Client: The target is a DUF1257 domain-containing protein from a Candidatus Bathyarchaeota archaeon.

Target sequence: MSHYSIYKTKVGNINAELLKQAIASLAREIGAEVVTAVFSWGDQKHDVLTGLKTANLPRGIGFGVDKDGTLTVHGDAYGQHEEFNRIQTLAQNYIKAYKVAQNARALNPRAKMQMTVRQKEVLLEVVI

Starting minibinder: QKGEEVRIKALFAGQEKGQPPEVDVIIQKNGKFVKRVHFDGGKKTVFPKPIKLSKKNQKFVDKVLEAVEKEVKESEKAEEEEEEQ

The predicted pose of the binder on its target:
Amino acid sequence: MSHYSIYKTKVGNINAELLKQAIASLAREIGAEVVTAVFSWGDQKHDVLTGLKTANLPRGIGFGVDKDGTLTVHGDAYGQHEEFNRIQTLAQNYIKAYKVAQNARALNPRAKMQMTVRQKEVLLEVVI
Amino acid sequence: QKGEEVRIKALFAGQEKGQPPEVDVIIQKNGKFVKRVHFDGGKKTVFPKPIKLSKKNQKFVDKVLEAVEKEVKESEKAEEEEEEQ
Repeated sequence: MSHYSIYKTKVGNINAELLKQAIASLAREIGAEVVTAVFSWGDQKHDVLTGLKTANLPRGIGFGVDKDGTLTVHGDAYGQHEEFNRIQTLAQNYIKAYKVAQNARALNPRAKMQMTVRQKEVLLEVVI
Repeated sequence: QKGEEVRIKALFAGQEKGQPPEVDVIIQKNGKFVKRVHFDGGKKTVFPKPIKLSKKNQKFVDKVLEAVEKEVKESEKAEEEEEEQ
């Protein structure tokens, strides 16, 4: 029985380029590998727009954008539920913070900004 | 005026699947607490009284808060999708 799923999140108004940039940035923050394929039970390969792989997330977690501009999460959490759920939540928070940061930079190019990642929370600091 | 450092600290909190988005924003002037705005599923709570920032910095803070509020409200709207399949 397959446990592969696609979950539509509550994070909207994104596009493929923003998503790829945000996930690449998050990957650097947490030491994850950026991937374009994830795997489900039986080593079935699923192509994804972008995704993350860590030592505790061996089959990876994928991310996409649906027709409405809404973030989707792809993957098989079986055997990796805790890390899958943590990264899923962290990614959603990171993307929201990333969008706010881009907006803040556009408003004031001299603003100093820092994003700090914790388990599944993201702290955005903006200094002017 | 010169020497006014404004720091906006926005904590995007972990939201389990099916829970509303949560963002807590603290504004500081020269390292001192000035204002807190908490967003919880589109509900906005402001603490405490208005702050004295320069007009330029107040406009920037208001715009950043507006952007945060937009993210929270967009997350609420994205949940209201019709299943087709």

Consultant: Every structure and outcome here is a computed prediction, with nothing measured by experiment.

Client: What happens with the binder mutations I8R, A10G, E16L and K17L?

Consultant: The predicted effect is strongly negative, and the binder cannot be placed reliably. Originally, Ile8 and Ala10 in its first strand make backbone hydrogen bonds to the target's Val126 and Leu124, while loop residues Glu16 and Lys17 meet the target's Lys120 and Tyr7. A charge and a flexible glycine may unsettle that strand pairing.

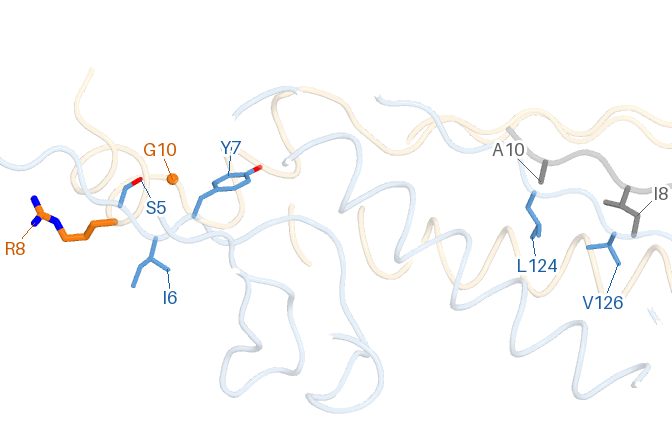
I8R and A10G, overlaid on the earlier pose near target Leu124 and Val126, with old side chains gray, new ones orange and target residues blue. Only one of the repeated predictions is pictured each time, with dashes for its possible hydrogen bonds; some don't hold up in repeat predictions, and the text doesn't count them.

Client: How about R7F, K63I and E74T?

Consultant: By the score, this is far inferior to the starting design. Phe7 still lies against the target's Glu125 and Val127 but cannot form arginine's salt bridge. In the binder's helix, Ile63 keeps the contact with target Leu107, while Thr74 gives up a salt bridge to target Lys99. Losing both charge pairs plausibly hurts.

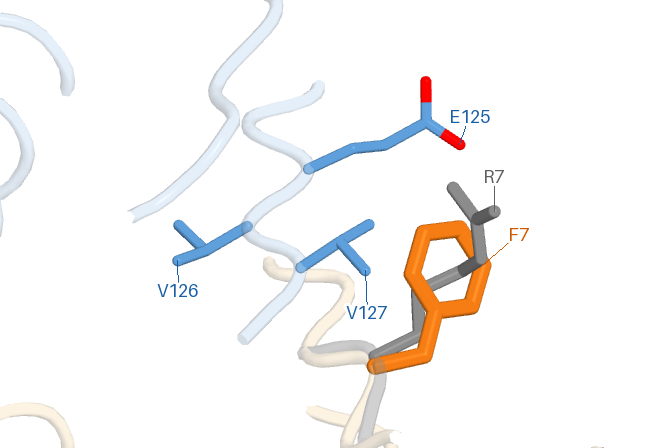
R7F beside target Glu125 and Val127.

Client: And K17P, Q19K and E79M?

Consultant: The predicted effect is neutral, so the start remains the working design. Pro17 loses the target's Tyr7, Lys19 has no lasting partner, and Met79 touches the target's Lys10 without the former salt bridge. Those interactions appear dispensable.

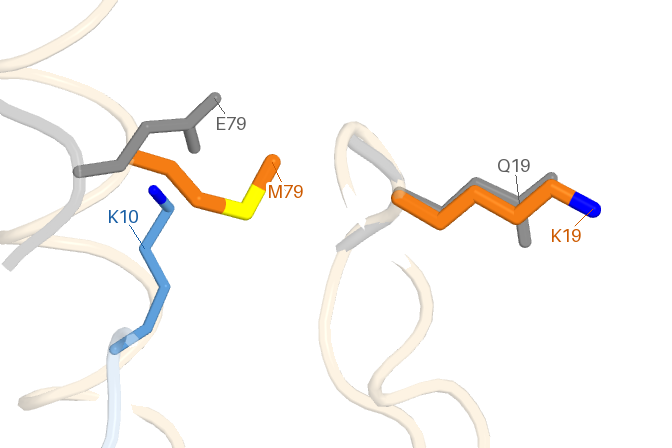
E79M and Q19K near target Lys10, with the old binder overlaid on the new pose.

Client: What do R7M, Q19D and E79Q give?

Consultant: An inferior design by the score. Met7 keeps the target's Val127 but loses Glu125, as does the binder's Lys9. Asp19 makes no stable contact, and Gln79 drops the salt bridge to target Lys10. Since that bridge seemed expendable before, I suspect the loss of Arg7.

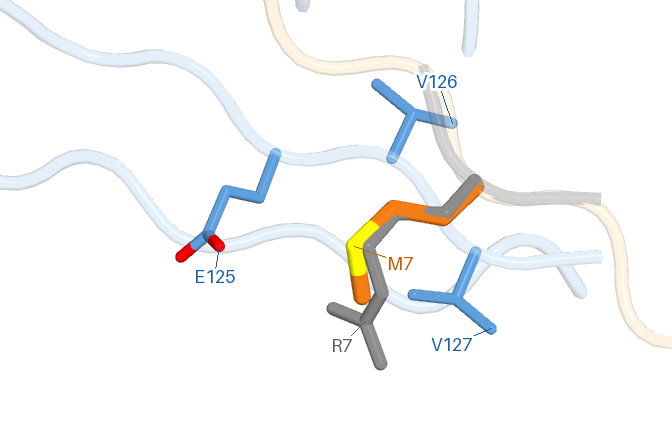
R7M beside target Glu125 and Val127.

Client: What about A10P, Q15Y and Q19E?

Consultant: Their predicted effect is heavily negative. Pro10 retains a backbone bond to the target's Leu124 and adds packing, but proline lacks an amide hydrogen and suits strands poorly. Tyr15 only grazes the target and Glu19 finds no partner, so neither offers much compensation.

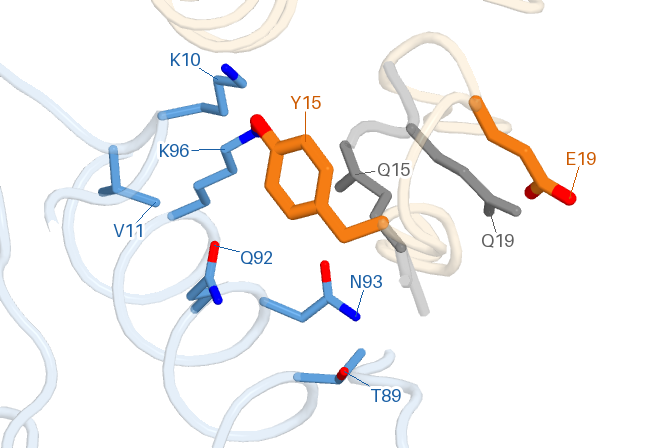
Q15Y and Q19E near target Lys10, Gln92, Asn93 and Lys96.

Client: Suppose the mutations are I8Q, Q19K and E71K?

Consultant: That is greatly inferior by the score, with no dependable binding arrangement. Lys71 reverses the helix charge that paired with the target's Lys99. Both designs replacing Ile8 have become unplaceable, suggesting that this strand position needs its hydrophobic side chain.

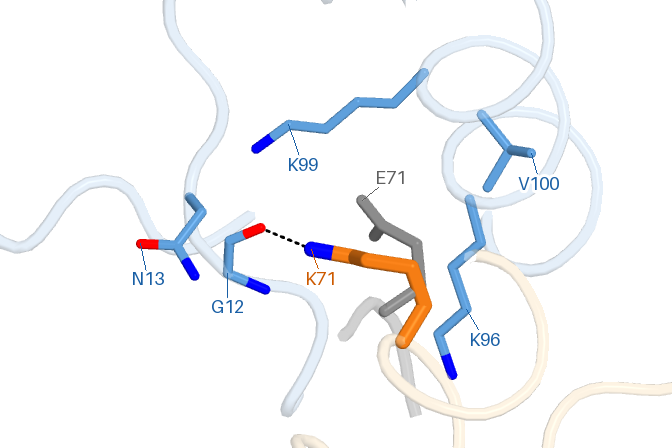
E71K near target Lys96 and Lys99.

Client: How do V6T, A13P, A67V and A78Y fare?

Consultant: About level by the score, so they are not kept. Thr6, branched like valine, preserves the backbone bond and packing with target Ile128. Pro13 gains a backbone hydrogen bond to target Asn93, Val67 reaches target Val100, and Tyr78 hydrogen-bonds to target Thr70. The binder's Phe12 loses Val100, however, perhaps offsetting the gains.

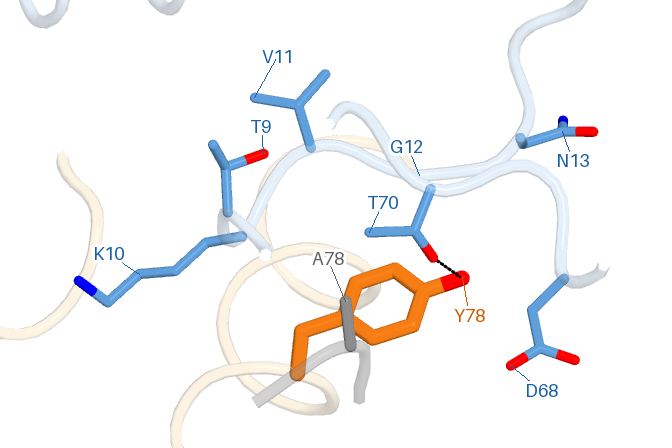
A78Y beside target Lys10 and Thr70.

Client: What follows from A10L, K17E and E71K?

Consultant: A negative predicted effect. Leu10 adds packing against the target's Leu124, but Glu17 loses its Tyr7. Lys71 sits near the target's Lys99, replacing attraction with likely repulsion, and the binder's Glu74 loses its bridge there too. The binder stays placed despite E71K, strengthening the earlier suspicion about Ile8.

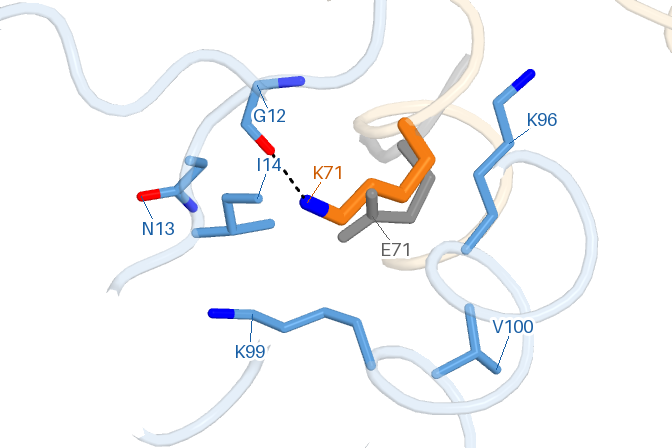
E71K near target Gly12, Lys96 and Lys99.

Client: And V6A, K9R, Q15M and E71D?

Consultant: The score rates this design inferior. Arg9 gains a salt bridge to target Glu125, Asp71 pairs with target Lys96 as well as Lys99, and Met15 settles against the target's helix. Ala6 still holds target Ile128, though with a smaller side chain. These mostly favorable-looking contacts don't explain the decline.

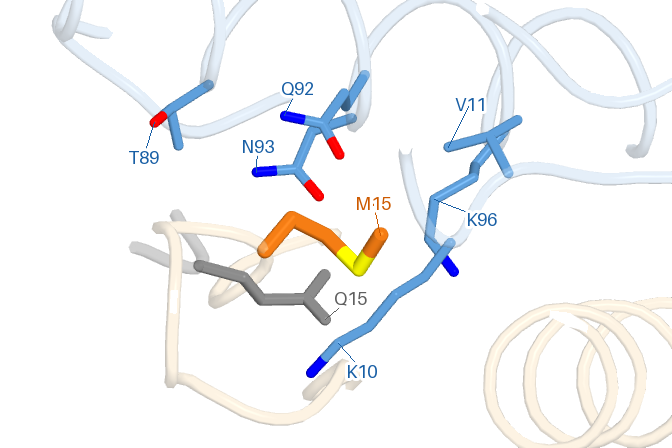
Q15M among target Lys10, Gln92, Asn93 and Lys96.

Client: What about G42P, A67S and A78L?

Consultant: The predicted effect is positive, and this becomes the working design. Leu78 extends from the helix to the target's Val11 as well as Lys10, while Ser67 shifts from the target's Asn103 to Val100. Pro42 lies away from the interface and might stiffen its loop. Leucine's added nonpolar contact could help, but the credit cannot be divided.

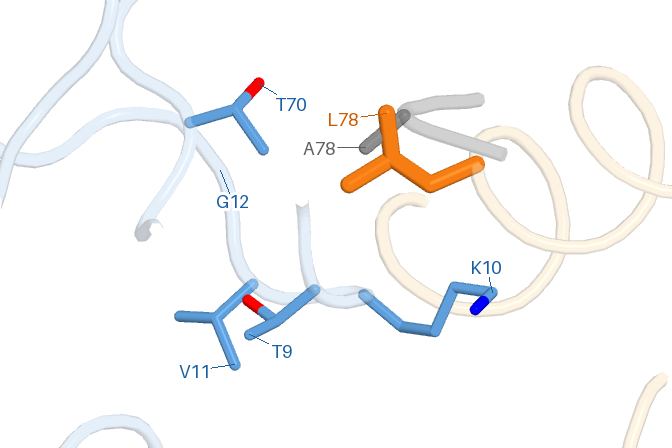
A78L beside target Lys10 and Val11.

Client: From there, what do F60M, E74D, L78G and E82Q do?

Consultant: They are inferior to the working design by the score. Phe60 spans the target's helix and strand, touching Ala104, Leu107, Asn108, Val126 and Ile128; methionine misses Val126. Gly78 loses target Val11, and Gln82 surrenders a salt bridge to target Lys10. New hydrogen bonds from Asp74 and Gln82 apparently don't compensate.

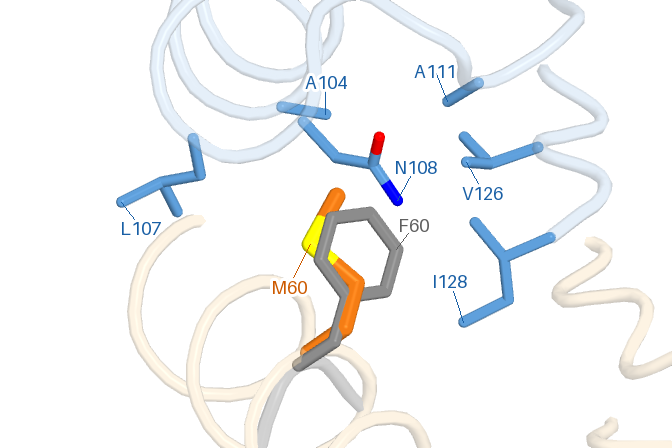
F60M among target Ala104, Leu107, Val126 and Ile128.

Client: How about V6L, P21W, F60W and S67T?

Consultant: Here the predicted effect is sharply negative. Leu6 keeps target Ile128, Trp21 reaches target Val11 and Lys96, and Thr67 hydrogen-bonds to target Asn103. But Trp60 loses target Ala104, and the binder's Asn57 leaves Ile128. The larger ring may fit this hydrophobic patch less well.

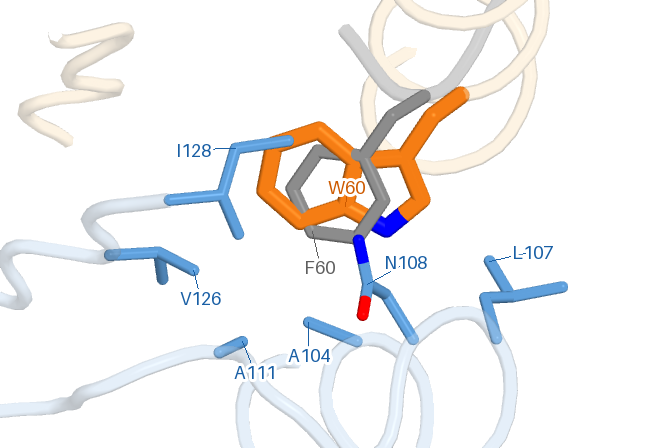
F60W among target Ala104, Leu107, Val126 and Ile128.

Client: And V6W, K9L and F12W?

Consultant: By the score, they are much inferior. Trp12 keeps all of phenylalanine's partners between the target's helix and strand, Trp6 retains target Ile128, and Leu9 adds target Leu123. Nearby binder residues 11, 14 and 15 lose contacts, which might reflect crowding, though the cause is unclear.

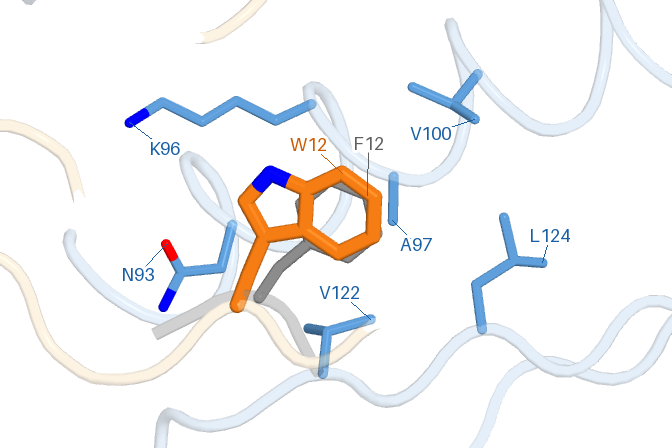
F12W among target Asn93, Lys96, Ala97, Val100 and Leu124.

Client: What comes of A10G, V64P and E79D?

Consultant: A large negative predicted effect. Gly10 still bonds to the target's Leu124 backbone, Asp79 bridges to its Lys10, and Pro64, like valine, only brushes its helix. With those contacts preserved, I suspect the binder's fold: glycine weakens strands and proline disrupts helices.

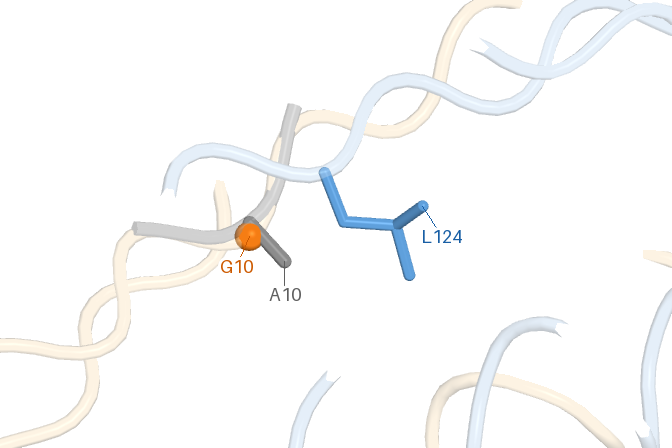
A10G opposite target Leu124.

Client: What about A10M, E16D and E71R?

Consultant: This design comes out inferior by the score. Met10 adds packing with target Leu124 and Val126, and Asp16 keeps the bridge to target Lys120. Arg71, however, puts positive charge beside target Lys99, probably incurring the same repulsion as lysine.

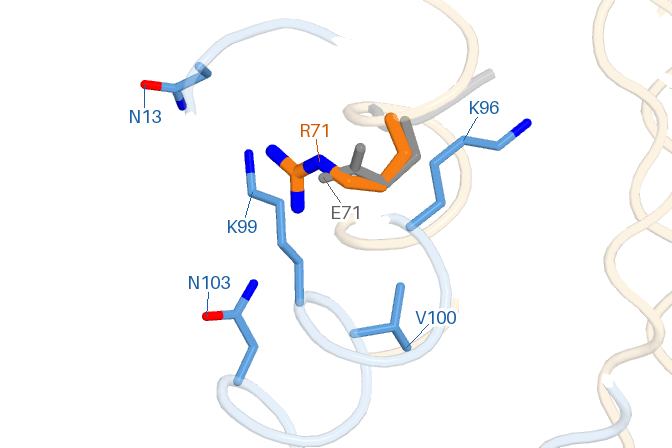
E71R near target Lys96 and Lys99.

Client: How do A13G, P21A, F47N and E74I compare?

Consultant: They are superior by the score and join the working design. Ile74 rests against the target's Gly12, as glutamate did, and the binder's Glu71 gains contact with target Lys96. Gly13 loosens its contact with target Glu121, Ala21 remains marginal, and Asn47 is outside the interface. The contacts give no clear reason for the improvement.

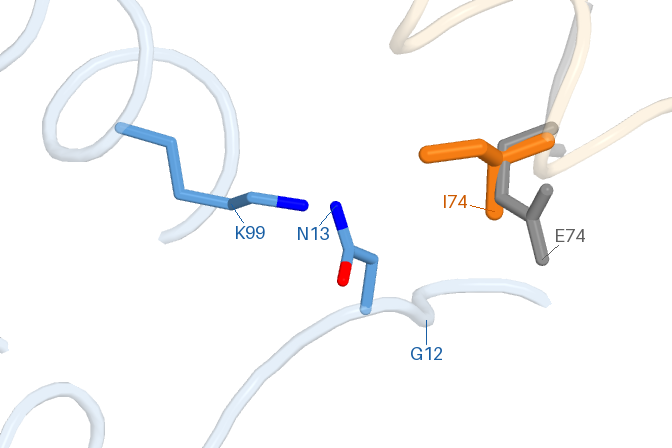
E74I near target Gly12, Asn13 and Lys99.

Client: And E5K, L11R, E71V and L78E?

Consultant: The predicted effect is negative. Lys5 keeps target Val127, while Arg11 gains a salt bridge to target Glu121 but loses Leu123. Val71 cannot pair with the charge on target Lys99. Glu78 loses target Lys10 and Val11, and the binder's Glu82 also leaves Lys10, probably weakening the helix's hold.

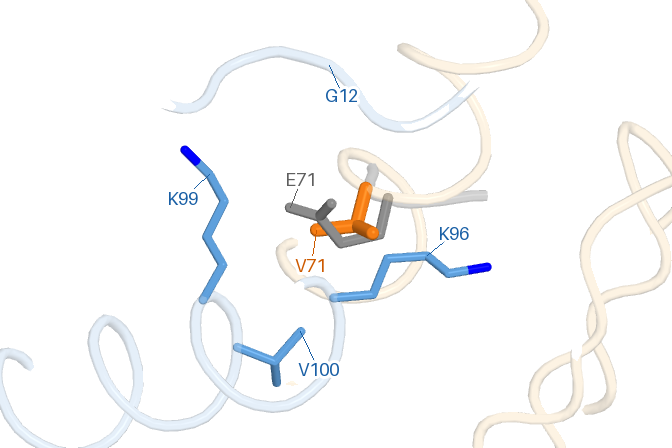
E71V near target Lys96 and Lys99.

Client: Which design is best overall?

Consultant: The one carrying G42P, A67S and A78L together with A13G, P21A, F47N and E74I. It is far superior to the start by the score, with a confidently predicted interface.

Its sequence: QKGEEVRIKALFGGQEKGQPAEVDVIIQKNGKFVKRVHFDGPKKTVNPKPIKLSKKNQKFVDKVLESVEKEVKISEKLEEEEEEQ

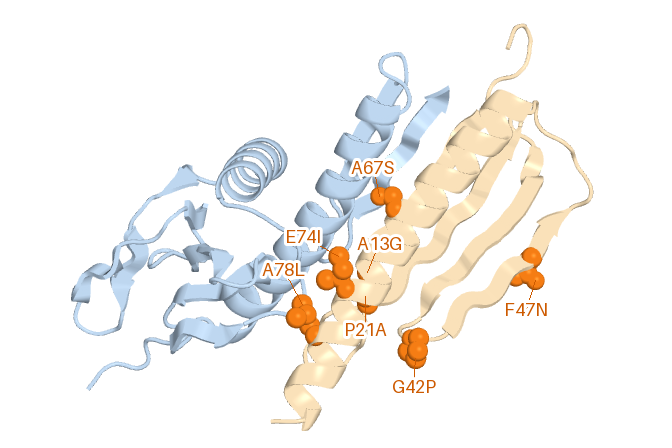
The final complex, with the target pale blue, the binder pale orange and side chains changed from the start as orange spheres.

Client: What does this target want from a binder?

Consultant: The predictions favor a strand whose positions 6, 8, 10 and 12 pair with the backbone of the target's Ile128, Val126, Leu124 and Val122. That strand does best with a small branched residue at 6, hydrophobic Ile8, small Ala10, and Arg7 opposite the target's Glu125. Phe12 and Phe60 supply the main aromatic packing between the target's helix and strand.

Along the binder's helix, they favor Glu71 beside the target's Lys99, leucine at 78 against its Lys10 and Val11, and an acidic residue at 82 near that Lys10. Isoleucine suits position 74, and 79 seems tolerant.

They disfavor polar residues at 8, positive charge at 71, tryptophan at 12 or 60, and glycine or proline at 10 or proline at 64. Because the mutations came in groups, each single-position preference remains an inference.